Mutating a nanobody against a CoA-binding domain-containing protein

The target was a CoA-binding domain-containing protein from unclassified Bdellovibrionales, or possibly one domain of it, with this sequence: MADTHQLIKEVLTRYKKIAVVGLSSDANRPSFGVTRYLIEKGYDVVGVNPAEKTILERPCYESIDKVPAPLEIVDVFRNPKFVPDLVERLISLRPKVLWLQEGVGHPEAEKKARDAGIEVISNRCILKEHMRLIRD

The starting design was a nanobody of 120 residues: QVKLQQSGGGLVQPGGSLRLSCAASESSFYLIRMGWYRQAPGNQRELVATIISYVYTKYADSVKGRFTISRDNAKNTVYLQMNNLEPGDTAVYYCNLLAAYNVDDPQEYWGQGTQVTVSS

In silico complex, binder last:
Amino acid sequence: MADTHQLIKEVLTRYKKIAVVGLSSDANRPSFGVTRYLIEKGYDVVGVNPAEKTILERPCYESIDKVPAPLEIVDVFRNPKFVPDLVERLISLRPKVLWLQEGVGHPEAEKKARDAGIEVISNRCILKEHMRLIRD
Amino acid sequence: QVKLQQSGGGLVQPGGSLRLSCAASESSFYLIRMGWYRQAPGNQRELVATIISYVYTKYADSVKGRFTISRDNAKNTVYLQMNNLEPGDTAVYYCNLLAAYNVDDPQEYWGQGTQVTVSS
């Protein structure tokens, strides 16, 4: 019954490296505020955004393929239509966790990632879960 | 789509207190900011206080130390505690939400407005 909450708590406790796919420098985008929060909480955050080299003083890479290994949490702020192509790349890159933010779910791609051994957290805000489970 | 329901407000004497509430009808969005603006007759609508990304607060200089914004995450409700009210605080207070249902599409929502009147 609480297995999902326990899994999320374990993920946020065990892993420090987070690649934020779709990180934006626009403060009115959810990825900005969530990333600022994660940095403040001590996570080692990098971005994936082909338009920028640095956001929130953290490196941004043009694609997930360019992020230095190891990949731990891949946190996704993209339209769901882009998730299948991302998962195709992740199958060979083998992150520990694929985290799909609220409204980013893609059931078929999620199944494919799980079948390849990737832990998938879907349709949840990593900031909201951290607030609830890690620090109160 | 989300609806904002305001409550509180009314008439109070200088030095008095009021508490405003704004409840969002759902929470299936990312909260970019949620808070309060006010508009007195003949003036532009101005920021009073807002919560940004669920945890950060910002206040207008004119209300710092007197007003406190807070959020009840379980109820999707923000509160504005207004202490030591002055006649200059008289205005219609509007709840404002900037929310993203899609990761790239923020939308702005407004409550119906609540009159606050501070008079001797």

Every structure and binding outcome here was computed, with no affinity measurement behind it. Residues are numbered sequentially along each chain, not by an antibody scheme.

All three of the nanobody's binding loops met the target. In CDR1, the backbone of Phe29 hydrogen-bonded to target Lys128, Tyr30 lay against target Pro30, Val34 and Cys125, and Ile32 rested on target Asn28. In CDR2, Tyr54 covered target Leu127, Lys128 and Met131, and Val55 met target Tyr37 and Met131. Binder Tyr56 lay along target Arg36 and Glu40, with a hydrogen bond to the latter. In CDR3, Leu98 touched target Asn28, Ala100 touched target Pro30, Val103 sat against target Phe77 and Arg78, and Asp104 formed a salt bridge with target Arg29. This design was the first running best.

1. The first variant carried Y54P in CDR2 and was predicted to be strongly destabilizing for binding. The tyrosine had covered target Leu127, Lys128 and Met131, whereas the proline variant could not be placed reliably. Proline removes the aromatic ring and restricts the backbone, and either change could have been responsible.

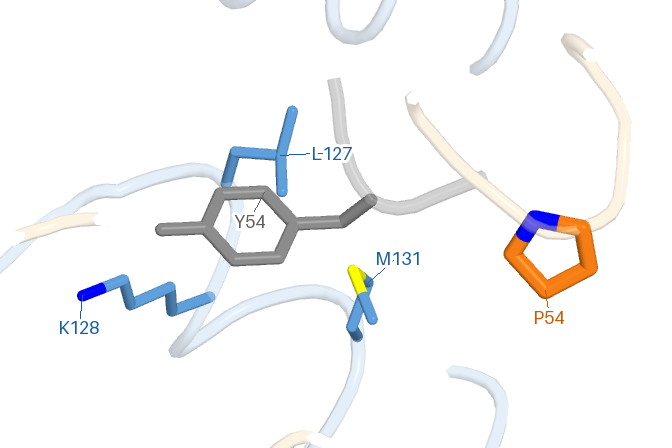
Y54P is overlaid on the earlier pose beside target Leu127, Lys128 and Met131, with the old side chain gray, the new one orange and target residues blue. Here and below, any dashes link polar atoms that lie close in one sampled model; the description keeps to bonds found in a majority of the models.

2. There was reason to expect that R33T, in CDR1, made binding much weaker. The arginine had only grazed target Asn28, yet with threonine no dependable binding mode emerged. So faint a contact did not explain so large a loss.

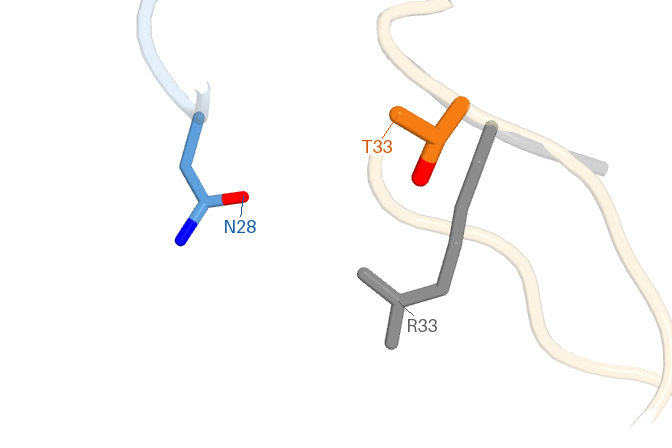
R33T is shown with target Asn28.

3. Once K58E was in CDR2, predicted affinity was higher. Neither lysine nor glutamate kept a steady contact with the target, so the contacts offered no explanation, although a charge reversal might act at a distance. The mutation was carried forward in the new running best.

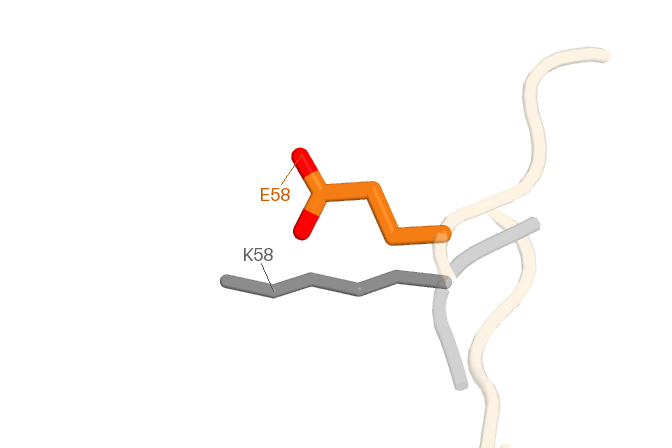
K58E is shown with no target residue near enough to draw.

4. Modelled binding under S53I, in CDR2, was severely impaired. The serine had brushed target Gly33 and Leu127, while isoleucine pressed against Gly33 alone. Glycine leaves a helix backbone exposed to close approach, and a branched side chain may have fitted that spot poorly.

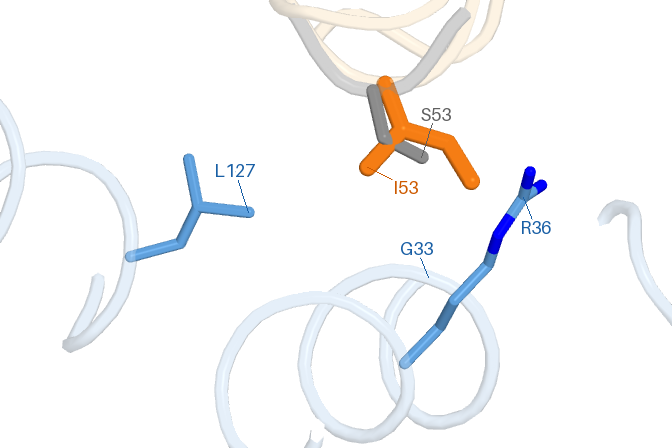
S53I is shown with target Gly33, Arg36 and Leu127.

5. The CDR1 mutation I32K was predicted to make the nanobody bind far worse. Isoleucine had rested on target Asn28, and the lysine variant had no convincing placement. A flexible, charged side chain was probably costly where a compact nonpolar one had sat against the target loop.

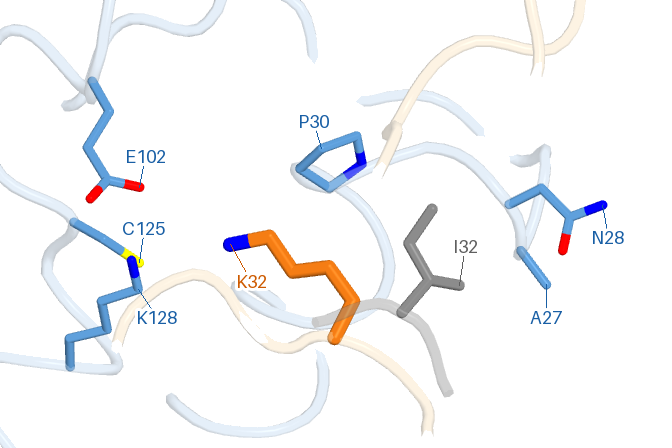
I32K is overlaid on the earlier pose near target Ala27, Asn28, Pro30, Glu102, Cys125 and Lys128.

6. For V103P, in CDR3, the computed verdict was a large loss of binding. In the running best, valine had leaned on target Phe77, but with proline the arrangement of the complex became uncertain. Proline's rigid backbone may have bent the loop away from a useful shape.

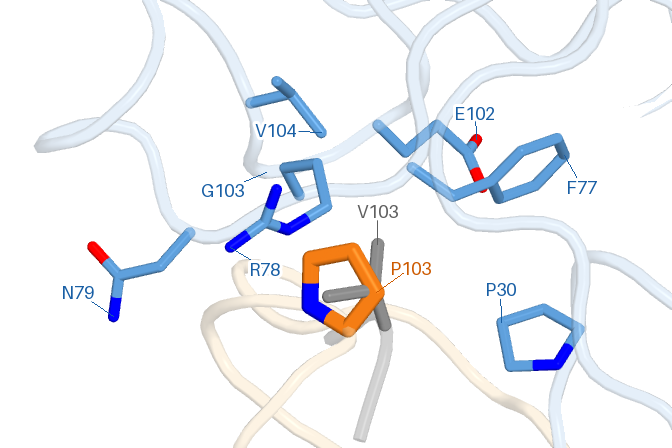
V103P is shown with target residues including Phe77, Arg78 and Asn79.

7. The CDR2 mutation Y56D was expected to weaken binding greatly. Tyrosine had lain along target Arg36 and Glu40 and hydrogen-bonded to Glu40, while the aspartate variant found no clear seat. Losing the ring and putting a negative charge near that glutamate were both plausible causes.

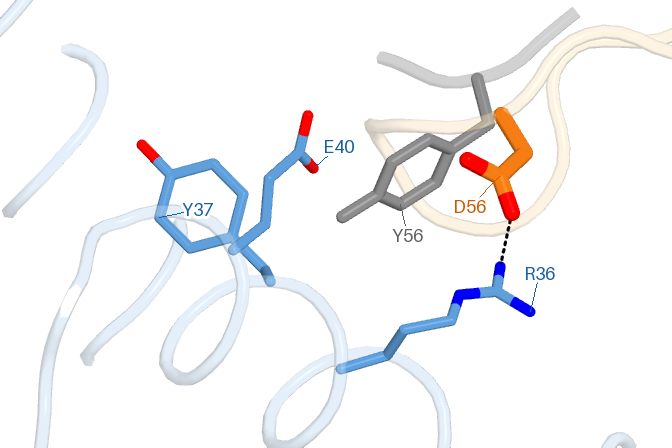
Y56D is shown with target Arg36, Tyr37 and Glu40.

8. With R33I in CDR1, predicted affinity was far lower. Arginine's light touch on target Asn28 gave way to a complex that could not be modelled with confidence. Since threonine had fared similarly, arginine's length or charge may have mattered, or the position may have disfavored side chains that branch near the backbone.

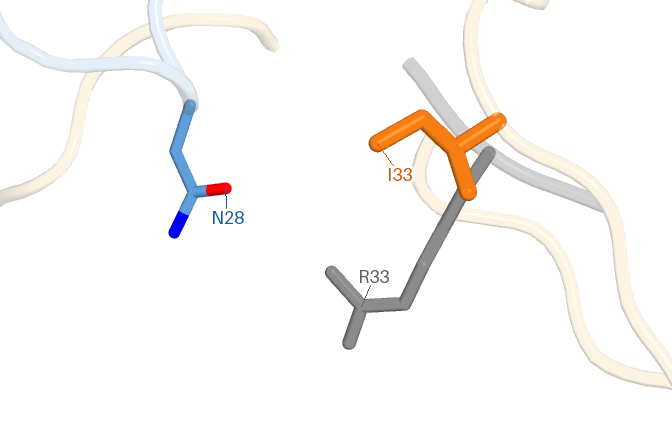
R33I is overlaid on the earlier pose beside target Asn28.

9. Computed binding under S53F, in CDR2, was impaired. Phenylalanine settled against target Pro30 and Gly33, replacing serine's glancing contacts with target Gly33 and Leu127. The penalty was smaller than for isoleucine, so shape probably mattered as well as bulk.

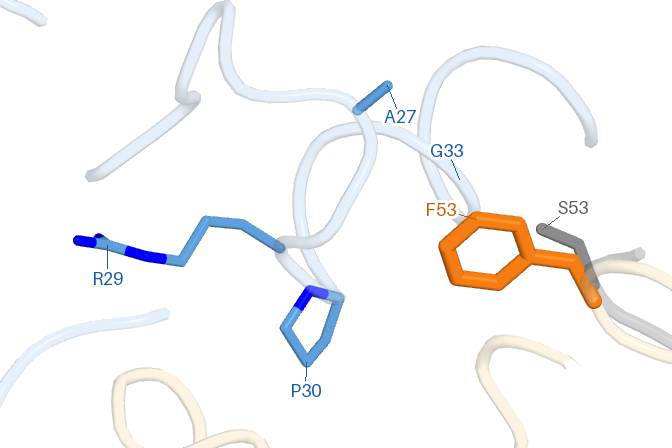
S53F is shown with target Ala27, Arg29, Pro30 and Gly33.

10. The CDR2 mutation Y56M made the nanobody a worse binder in the prediction. Methionine kept the contact with target Arg36 but lost both the packing and the hydrogen bond at target Glu40. Its uncharged chain apparently replaced part of the ring's surface, which would fit a milder loss than with aspartate.

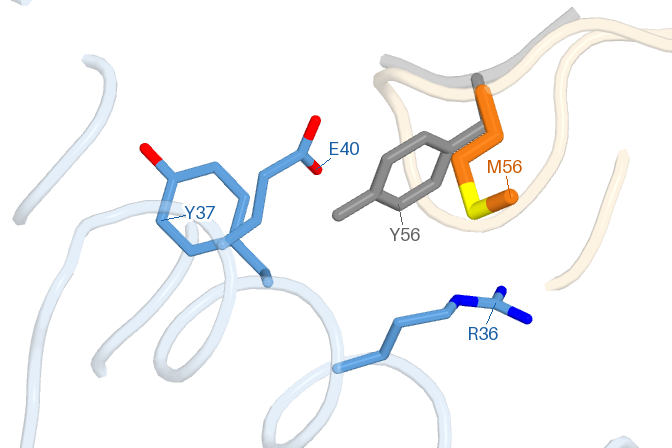
Y56M is shown with target Arg36, Tyr37 and Glu40.

11. The variant with Y54V in CDR2 was computed to destabilize binding sharply. Tyrosine had spanned target Leu127, Lys128 and Met131, and valine yielded no trustworthy complex. Nonpolar character alone seemed insufficient, perhaps because valine was too short to cover this helical patch.

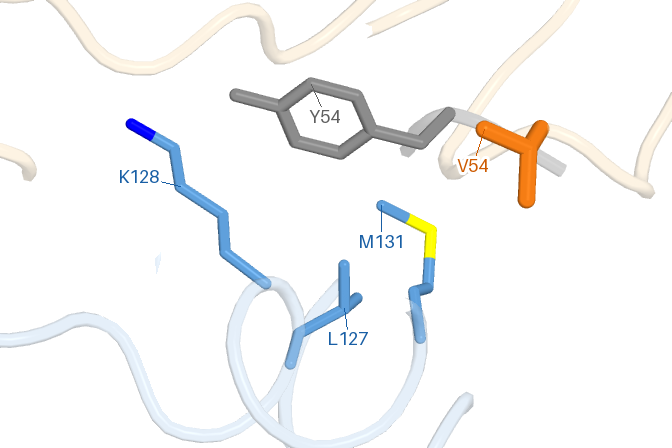
Y54V is overlaid on the earlier pose beside target Leu127, Lys128 and Met131.

12. There was reason to expect much weaker binding from Y54H at the same position. With histidine replacing the ring that had met target Leu127, Lys128 and Met131, the nanobody's placement was unresolved. A smaller, more polar ring probably matched this largely nonpolar surface poorly.

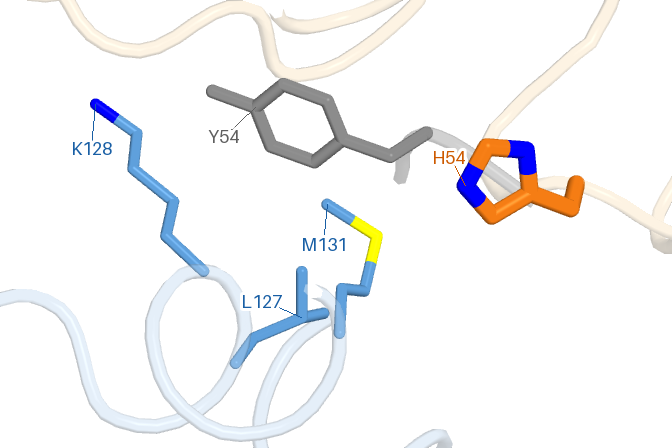
Y54H is overlaid on the earlier pose beside target Leu127, Lys128 and Met131.

13. Once Y56W was in CDR2, modelled affinity was higher. Tryptophan retained tyrosine's contacts with target Arg36 and Glu40, including a hydrogen bond to Glu40, and also reached target Tyr37. Its larger ring system still offers a hydrogen-bond donor, a combination that aspartate and methionine lack and that likely suited this helix. Y56W joined K58E in the running best.

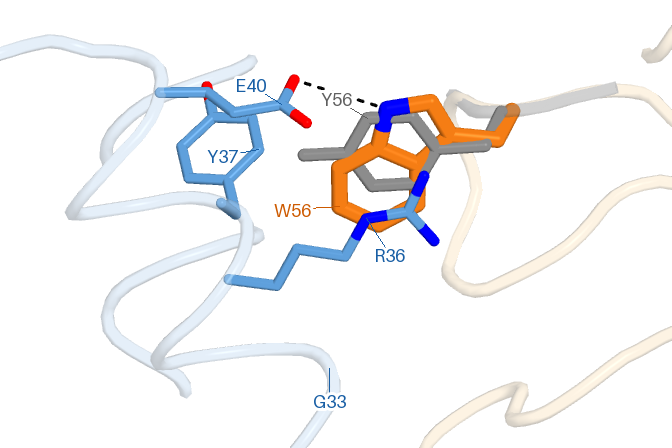
Y56W is shown with target Gly33, Arg36, Tyr37 and Glu40.

14. Predicted binding under Y54T, in CDR2, was heavily impaired. Tyrosine had again covered target Leu127, Lys128 and Met131, while the short, polar threonine left no reliable pose. Together with proline, valine and histidine, this suggested that the patch needed a broad aromatic side chain.

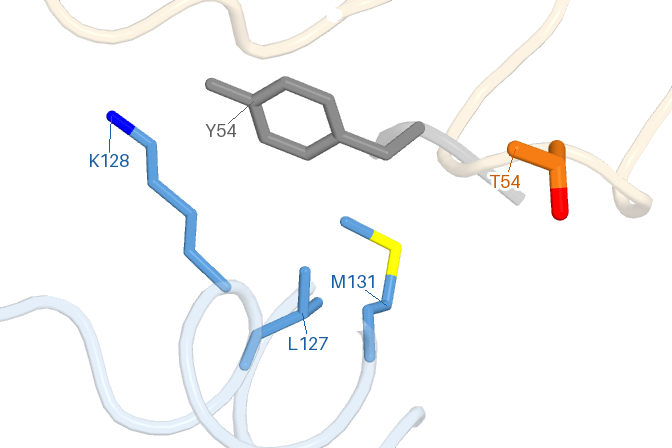
Y54T is overlaid on the earlier pose beside target Leu127, Lys128 and Met131.

15. The CDR2 mutation S53P was predicted to make the nanobody bind much worse. Serine had skimmed target Gly33 and Leu127, and the proline variant could not be positioned with any certainty. All three replacements removed a hydroxyl and added nonpolar bulk, so a small polar residue may have helped the loop keep its fit.

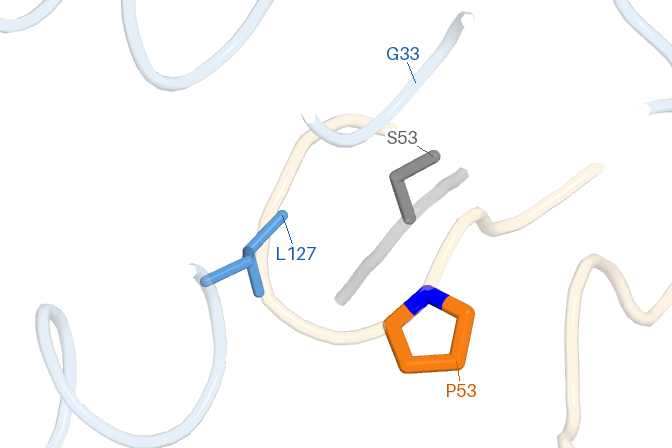
S53P is shown with target Gly33 and Leu127.

16. For Y30V, in CDR1, the computed verdict was strongly destabilizing for binding. Tyrosine had reached target Pro30, Val34 and Cys125, whereas valine touched only Pro30. The shorter side chain apparently could not bridge these separate stretches of the target chain.

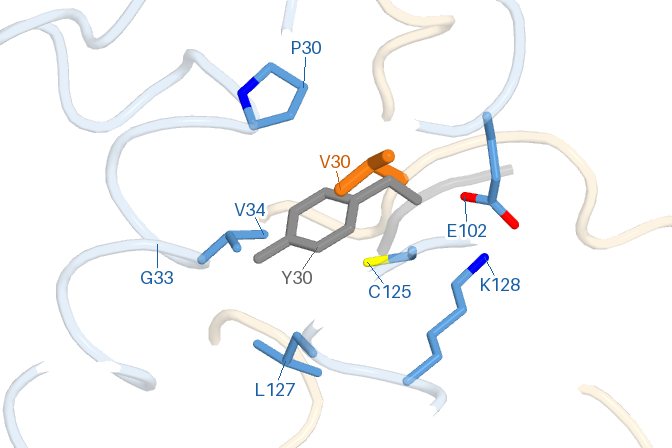
Y30V is shown with target residues including Pro30, Val34 and Cys125.

17. The CDR3 mutation N102G was expected to make binding stronger. Asparagine had grazed target Pro30, and glycine instead lightly touched target Glu102 and Gly103. Farther along the loop, binder Asp105 gained a salt bridge with target Arg29 and binder Pro106 came against target Asn28, while binder Val103 left target Phe77. Glycine's backbone freedom may have let the loop settle differently, and the mutation was kept.

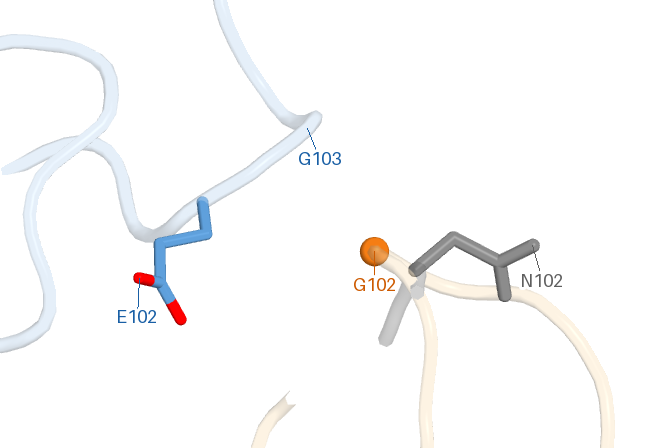
N102G is shown with target Glu102 and Gly103.

The best design overall combined K58E, Y56W and N102G. It was predicted to bind far better than the starting design, and its interface was modelled with confidence. Its sequence was: QVKLQQSGGGLVQPGGSLRLSCAASESSFYLIRMGWYRQAPGNQRELVATIISYVWTEYADSVKGRFTISRDNAKNTVYLQMNNLEPGDTAVYYCNLLAAYGVDDPQEYWGQGTQVTVSS

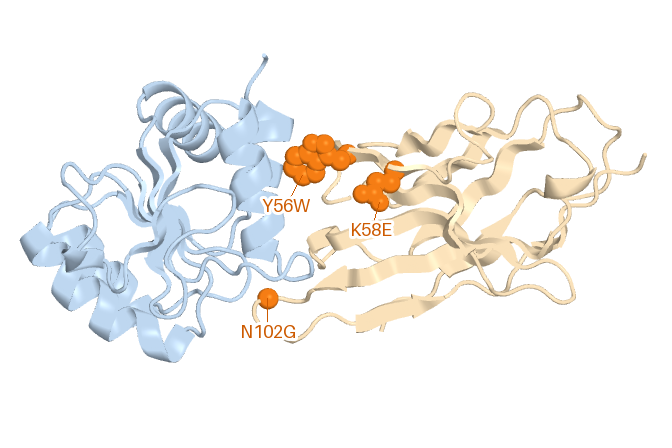
The final complex is shown with the target pale blue, the binder pale orange and the side chains changed by K58E, Y56W and N102G as orange spheres.

The predictions favored large aromatic side chains at three binder positions. Tyr30 bridged target Pro30, Val34 and Cys125, and Tyr54 covered target Leu127, Lys128 and Met131. Trp56 lay across target Arg36, Tyr37 and Glu40 while keeping a hydrogen bond to the glutamate. Around these, the preferred binder residues were a small serine at 53, a nonpolar isoleucine at 32 against target Asn28, and an arginine at 33, which hydrogen-bonded to that same asparagine in the final model.

In CDR3, the predictions favored glycine at 102, with binder Val103 against target Arg78 and Asn79 and binder Asp105 paired with target Arg29. They also preferred glutamate to lysine at binder position 58, without a contact to account for it. The binder changes they argued against were shrinking any of the three aromatics, placing an acid at 56 near target Glu40, putting lysine at 32, shortening Arg33, adding nonpolar bulk at 53, and introducing proline at 53, 54 or 103.